# Reshaping a minibinder for a bacterial HAD family hydrolase

The target was a bacterial hydrolase of the HAD family, possibly one domain of a larger protein. The binding site ran along an exposed beta strand and the helices on either side of it.

Target sequence: MMITILRPGQEPLEFDFILIDFEGTLASDRRIHPKAKDKINLLSKRTKIYILTKGEKERVEEALRRVKAEIIYLREGEASKQKLDLLLNVGASRAVVVGNGIDDVPLMKEAGFRMAIIGKEGTSIELIQTADIVFTNIVDALDFLLKPLRQKATLGL

The starting 66-residue minibinder: DGFFIYYQLVYSKDKKELEKIKKRVEKQIPSKLVKIKLEKSGKYYFLFGEVKKVKDLDKVKAVVEQ

Predicted starting complex, target first:
């Protein structure tokens, strides 16, 4: 199963994986908007979703309760390399990446589709210049990914 | 030590339940493919899998869910 991103006058892009940063991207103040949880669960019907975090295990588990995604904990040190290694392991061309920090730039340079979130803490200019699209909140970014899926279901394909 | 992916497999307040699952995985999956870690965080115990390849994680998850 996969998600598609429709482009005017071009072949649709197809993806099997979504990699989402937790801190500063999916979560704000260690909490997740209920609408973001719902949209992740809808997307999980068509893709494998990985949530990448440096957070404390109990607090992350509590924040992600009932979220249908795989939780990956980053080891201390070299976060950028670990994120890139995971992307390459799942298959970079088949993955959407969603991030907000400087340690996401190497990851985004290799991803099939690149989404940057401008959060409360700001976002690096280099990340914005690397991204395919920028949103000011995670709910809108996730909703963007759902639009091709909804269109496909509506058209009866 | 060469394992790059630290995946959350399952959590519980019952440590003994997780110890049984850990032994089951170690019996069925070679240690060269996965390393299983039992950790406490707050009021929960967690099993984590460390793998070099994401595809091996699906095998581990299937054993955990038996």
């Amino acid at each position: 199963m996969m998600i598609t991103i429709l482009r005017p006058g071009q072949e649709p892009l197809e993806f099997d994986f979504i990699l989402i940063d937790f801190e500063g991207t999916l979560a704000s103040d260690r909490r997740i908007h209920p609408k973001a949880k719902d949209k992740i669960n809808l997307l999980s019907k068509r893709t494998k979703i990985y949530i990448l975090t440096k957070g404390e295990k109990e607090r992350v588990e509590e924040a992600l309760r009932r979220v249908k995604a795989e939780i990956i904990y980053l080891r201390e040190g070299e976060a950028s390399k670990q994120k890139l290694d995971l992307l390459l392991n799942v298959g970079a061309s088949r993955a959407v990446v969603v991030g907000n920090g400087i340690d996401d730039v190497p990851l985004m340079k290799e991803a099939g589709f690149r989404m940057a979130i401008i959060g409360k803490e700001g976002t690096s200019i280099e990340l914005i210049q690397t991204a395919d699209i920028v949103f000011t909140n995670i709910v809108d970014a996730l909703d963007f990914l759902l639009k091709p899926l909804r269109q496909k279901a509506t058209l009866g394909l | 030590d060469g394992f790059f992916i630290y995946y959350q497999l399952v959590y519980s307040k019952d440590k003994k339940e997780l110890e049984k699952i850990k032994k089951r995985v170690e019996k069925q999956i070679p240690s060269k493919l996965v390393k299983i870690k039992l950790e406490k965080s707050g009021k929960y115990y967690f099993l984590f899998g460390e793998v070099k390849k994401v595809k091996d994680l699906d095998k581990v998850k299937a054993v955990v869910e038996q």

The binder's first strand paired with target strand E70–Y73. Its third strand lay against the target helix carrying K57, E58 and E61, while its second helix reached toward target Y50, N89 and V90.

All structures and changes in binding described here were computed, not measured. Each variant was made from, and compared with, the best design up to that point, called the working design.

## V54I

Binder V54, in the second helix, rested on target Y50, N89 and V90, with a backbone hydrogen bond to N89. The V54I change was predicted to help binding, and it entered the working design. Isoleucine kept the same partners, so the contacts did not explain the gain, though its extra carbon may have filled this largely nonpolar patch better.

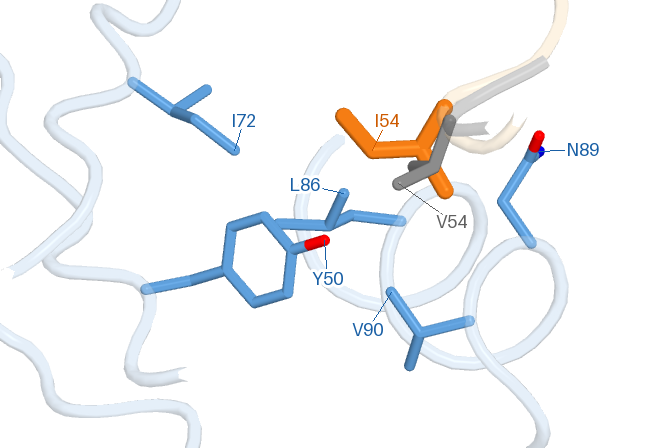
V54I near target Y50, N89 and V90, with the old side chain gray, the new one orange and target residues blue. Each close-up shows one of several predicted models, with close polar atoms joined by dashes; only those that persist from model to model count as bonds in the text.

## I54K

Lysine then replaced that isoleucine against target Y50, N89 and V90. The variant seemed, in the prediction, to bind far less strongly than the working design. No reliable pose emerged. Burying a charge against an aromatic ring and a valine was probably costly.

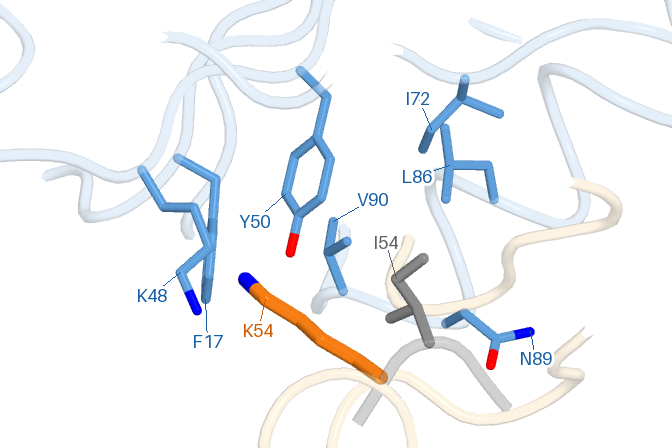
I54K overlaid on the earlier pose, near target K48, Y50, N89 and V90.

## Y44Q

Binder Y44, on the third strand, leaned on target E58 and hydrogen-bonded to R65. In our computational screen, Y44Q was predicted to weaken binding sharply. The binder's placement became uncertain. Glutamine can form hydrogen bonds, but presumably lacked tyrosine's reach and flat packing surface.

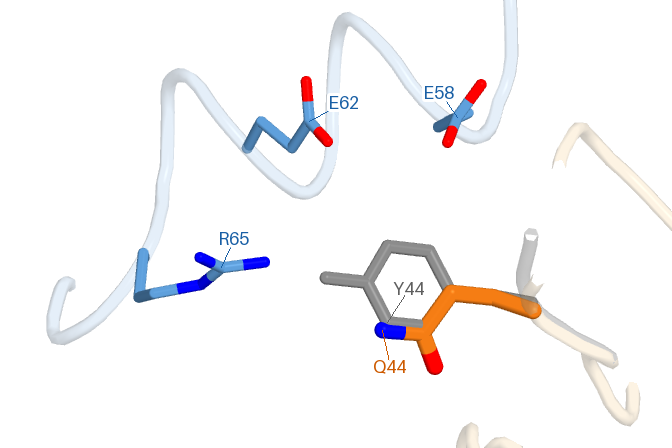
Y44Q overlaid on the earlier pose, near target E58, E62 and R65.

## Y6I

Binder Y6, on the first strand, paired backbone to backbone with target Y73 and also lay against that residue. The computed verdict on Y6I was greatly reduced binding, with no dependable pose. Isoleucine normally suits strands, so the trouble may have been the lost ring or crowding from a branch so near the backbone.

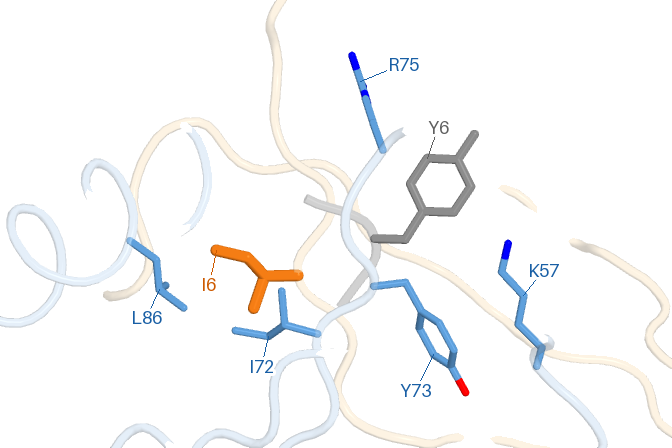
Y6I overlaid on the earlier pose, near target I72, Y73 and R75.

## L57I

Binder L57, in the second helix, had no consistent contact with the target. Our model suggested that L57I enhanced recognition, and it was carried forward.

Isoleucine only grazed target Y50, E70 and I72. Elsewhere, binder F4 settled onto target L86 and N89, and binder K61 onto target E70, while binder Y7 lost its hydrogen bond and packing with E70. The benefit may therefore have come from a small reseating of the binder.

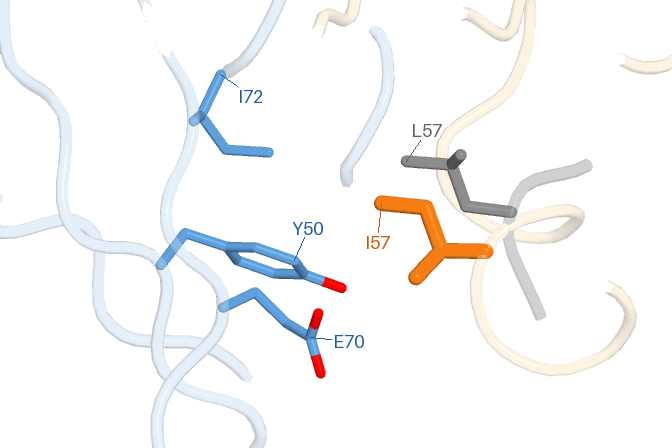
L57I beside target Y50, E70 and I72.

## I57H

Histidine replaced binder I57, which lightly brushed target Y50, E70 and I72. The change was predicted to hurt binding badly, and no convincing complex formed. A rigid, polar ring probably fitted poorly in a space that had accepted leucine and isoleucine.

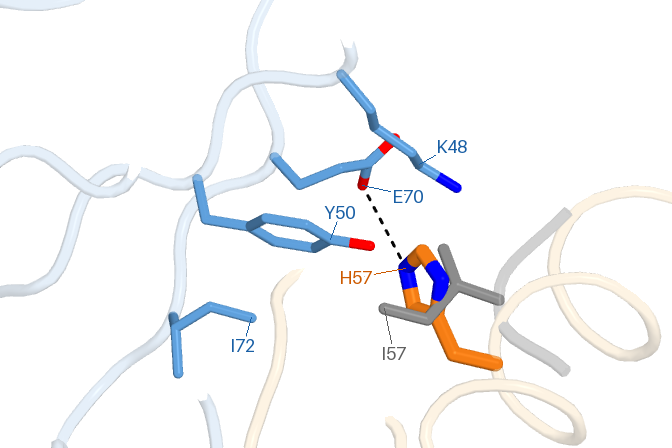
I57H beside target K48, Y50, E70 and I72.

## F48H

Binder F48, on the third strand, sat against target K57 and Y73. The F48H variant appeared in the model to bind much more weakly than the working design. Its pose was unresolved. Histidine kept a ring, but a smaller, more polar one, likely a poor match for the tyrosine and the lysine's hydrocarbon stem.

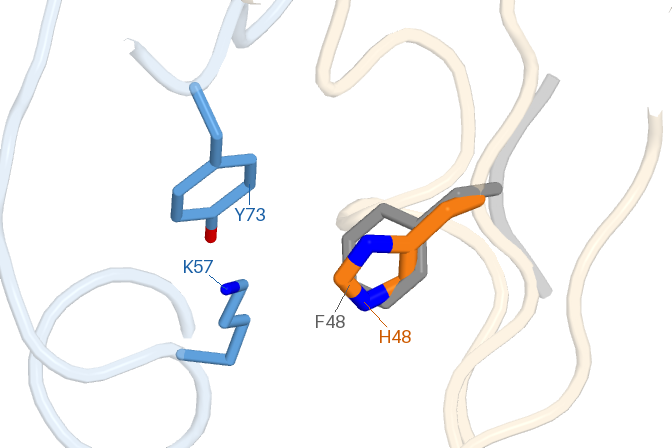
F48H overlaid on the earlier pose, near target K57 and Y73.

## E39R

In the working design, binder E39 on the second strand formed a salt bridge with target K57. The screen predicted that E39R would weaken binding greatly. No trustworthy pose was found, plausibly because an attraction had given way to repulsion between positive charges.

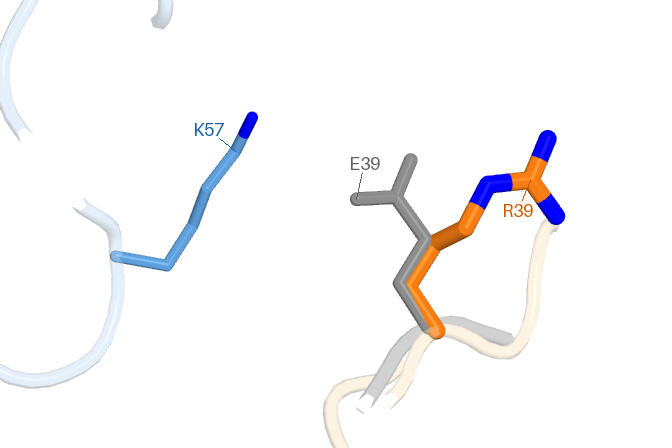
E39R overlaid on the earlier pose, near target K57.

## I54D

Aspartate replaced binder I54 at its contact with target Y50, N89 and V90. The predicted verdict was severely reduced binding, without a settled pose. Since lysine had fared similarly, this patch seemed to disfavor charge of either sign.

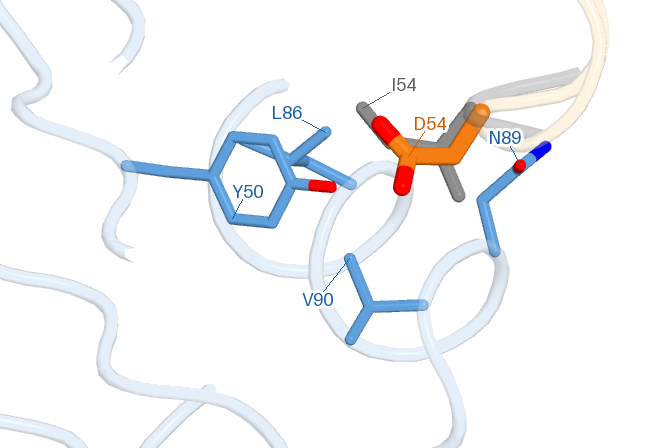
I54D overlaid on the earlier pose, near target Y50, L86, N89 and V90.

## F46Y

Binder F46, on the third strand, lay across target K57, E58 and E61. Our model suggested that F46Y strongly hindered recognition, and it could not place the binder with confidence. The only addition was a hydroxyl, which may have lacked room or been buried without a partner.

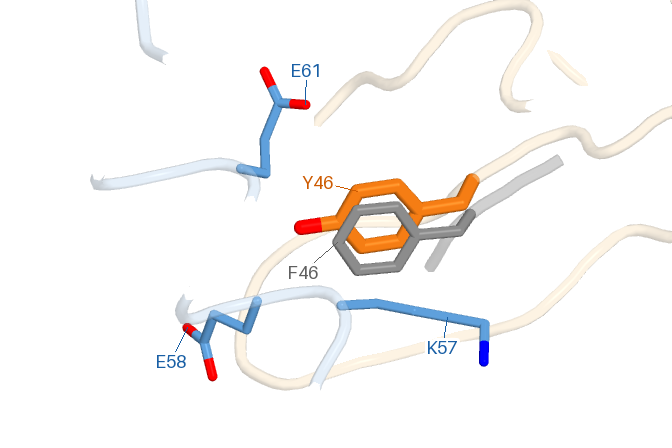
F46Y beside target K57, E58 and E61.

## E39A

Alanine replaced binder E39, the salt-bridge partner of target K57. This change was expected to hurt binding heavily, and it yielded no clear pose. Alanine brings no repulsion, so together with E39R the result suggested that the glutamate itself was useful.

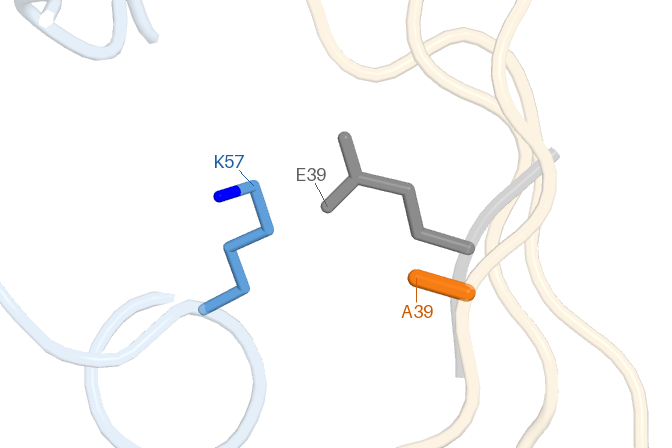
E39A beside target K57.

## S41A

Binder S41, on the second strand, hydrogen-bonded to target E56 and the backbone of E58. In the prediction, S41A seemed to bind about as strongly as the working design, and it was not kept.

Alanine just skimmed target E56, K57 and E58. Among other shifts, binder Y11 gained a hydrogen bond to target R65 and binder K43 a salt bridge to target E62, perhaps offsetting the loss. The bridge from binder E39 to target K57 also vanished, so that bridge alone may not explain why E39 mattered.

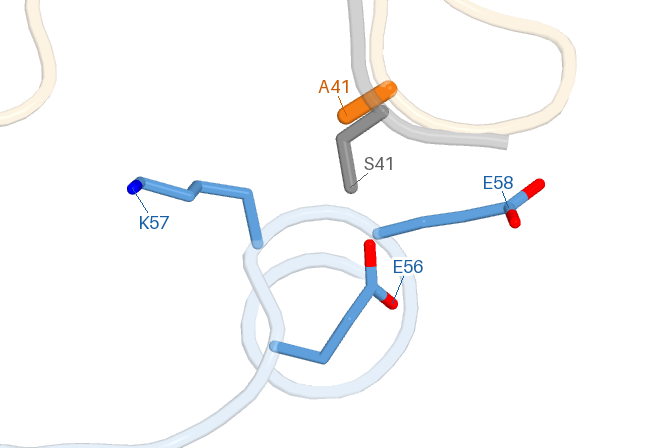
S41A beside target E56, K57 and E58.

## Y6V

By this point, the only steady contact of binder Y6 was its backbone pairing with target Y73. Our screen predicted much weaker binding for Y6V. As with isoleucine, no credible pose appeared, again pointing to ring loss or branching near the backbone.

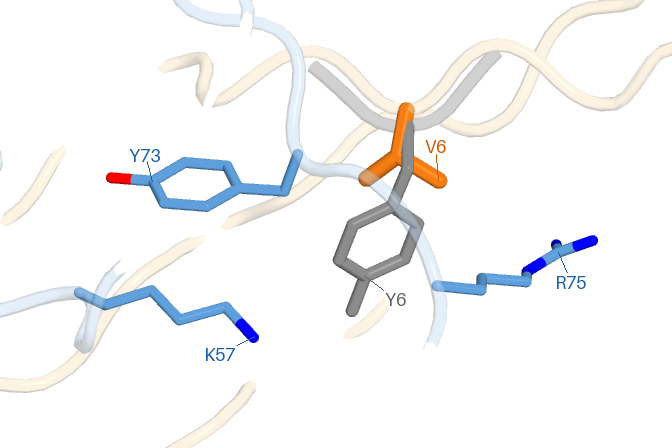
Y6V overlaid on the earlier pose, near target K57, Y73 and R75.

## Y6A

Alanine was next to replace binder Y6, opposite target Y73. The modelled verdict was reduced binding, though less drastically than with isoleucine or valine.

The backbone pairing survived. Binder Y7 regained target E70 and binder Q8 packed against Y73, while binder I5 and K61 lost packing on target N89 and E70, respectively. Losing the ring apparently cost something, and a branched replacement cost more.

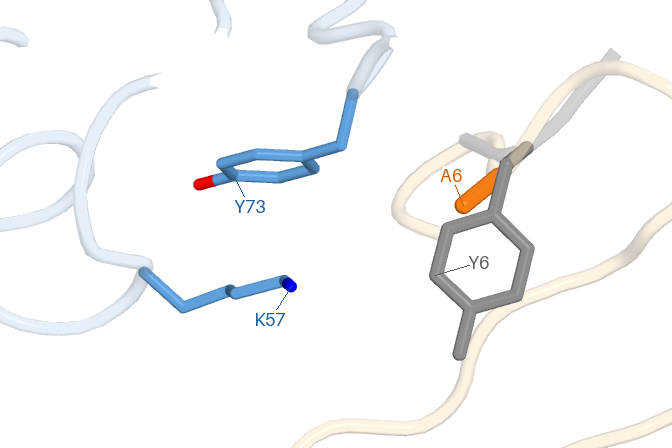
Y6A beside target K57 and Y73.

## F46E

Glutamate replaced binder F46, the ring covering target K57, E58 and E61. Our model suggested a large loss of recognition and offered no firm pose. The replacement removed the aromatic surface and put an acid beside target glutamates, which likely outweighed any attraction to K57.

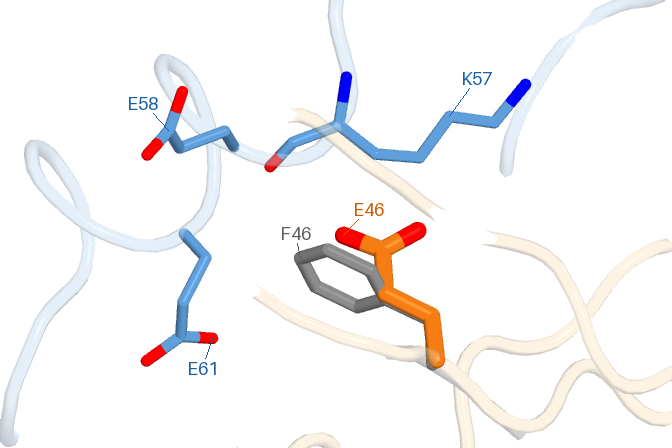
F46E overlaid on the earlier pose, near target K57, E58 and E61.

## Y11F

Binder Y11, on the first strand, both packed against target E61 and hydrogen-bonded to it. The Y11F change was predicted to be roughly neutral for binding and was not adopted. Phenylalanine retained the packing, so the hydroxyl seemed dispensable, although renewed contact between binder Y7 and target E70 may have compensated.

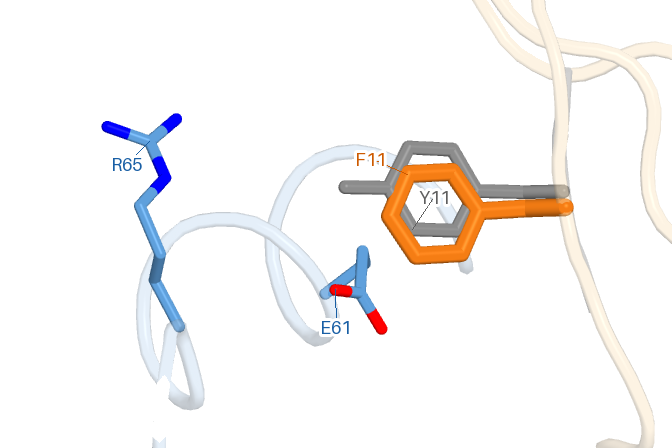
Y11F beside target E61 and R65.

## S41Y

Tyrosine replaced binder S41, which hydrogen-bonded to target E56 and the E58 backbone. The variant looked far weaker than the working design in the computed comparison, and its position on the target was unclear. Alanine had been tolerated here, so bulk was the likely problem.

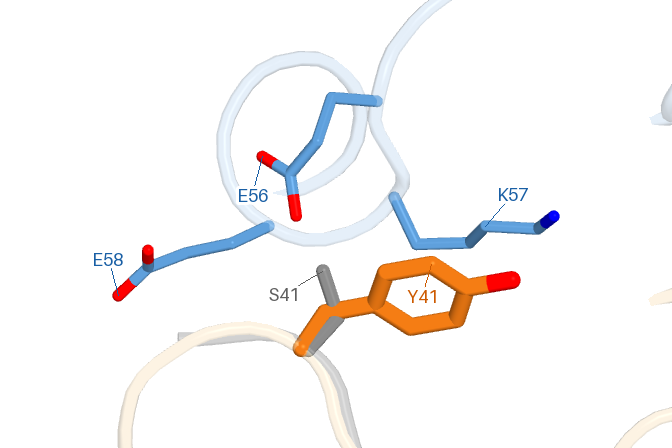
S41Y overlaid on the earlier pose, near target E56, K57 and E58.

## I54V

Binder I54, still against target Y50, N89 and V90, was returned to valine, now with L57I present. In our screen, I54V was predicted to strengthen binding, and it became the working design.

Valine kept the same partners. Binder I57 packed against target E70, while binder D58 came close to that like charge, and binder I5 and Y7 lost packing on target N89 and I72, respectively. These shifts did not clearly explain the gain. Position 57 lies about one helical turn away and may have changed the preferred size at 54, or the opposing results may reflect variability in the predictions.

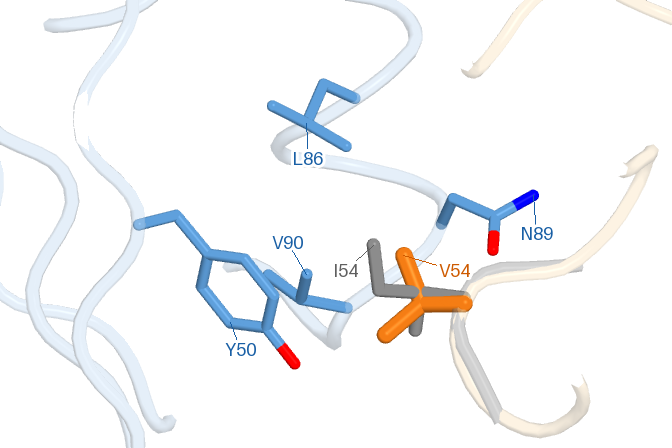
I54V beside target Y50, L86, N89 and V90.

## F48D

Aspartate replaced binder F48 against target K57 and Y73. The computed verdict was much poorer binding, with no well-defined pose. Any pairing with K57 apparently could not repay the lost nonpolar packing, consistent with the histidine result.

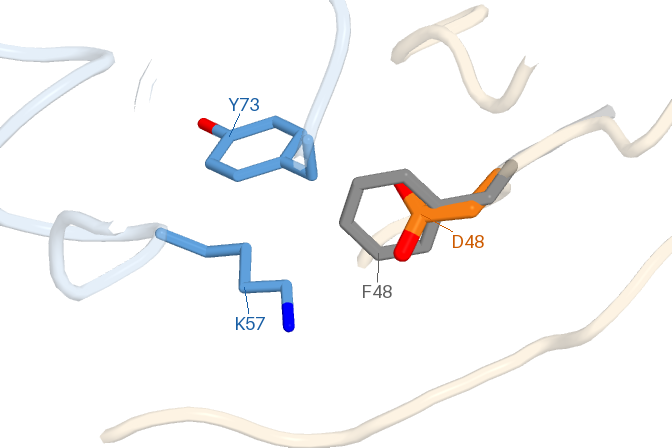
F48D overlaid on the earlier pose, near target K57 and Y73.

## The final design

The best design overall came from the I54V variant: DGFFIYYQLVYSKDKKELEKIKKRVEKQIPSKLVKIKLEKSGKYYFLFGEVKKVKDIDKVKAVVEQ

With position 54 back to valine, it differed from the start only by L57I. It was nevertheless predicted to bind far better, with a confidently modelled interface.

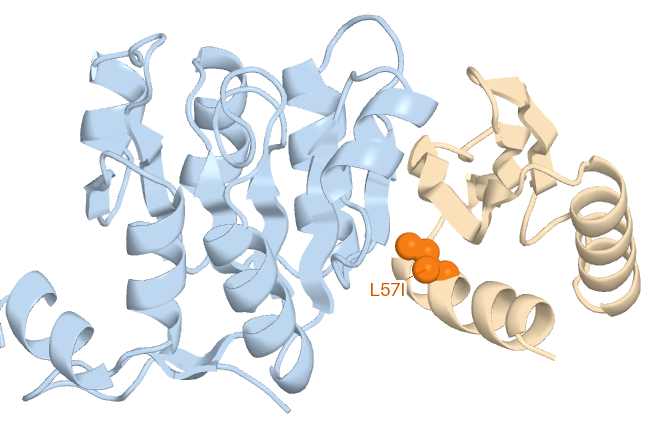
The final complex, with the target pale blue, the binder pale orange and the changed side chain as orange spheres.

## What this target wants

The predictions favored a binder strand paired with target I71 and Y73 through Q8 and Y6. Tyrosine was preferred at binder position 6, where isoleucine and valine were especially poor.

Against the target's K57–R65 helix and Y73, they favored aromatic packing from binder Y44, F46 and F48. Charged or more polar replacements fared badly there, even tyrosine at 46. Nearby, they favored glutamate at binder 39, facing target K57, and a small residue at 41. Binder 11 accepted tyrosine or phenylalanine.

On the other flank, they favored compact nonpolar side chains: valine or isoleucine at binder 54, against target Y50, N89 and V90, and isoleucine at 57, beside target E70, with valine preferred at 54 in that pairing. Charge at 54, histidine at 57 and bulk at 41 were the other things to avoid.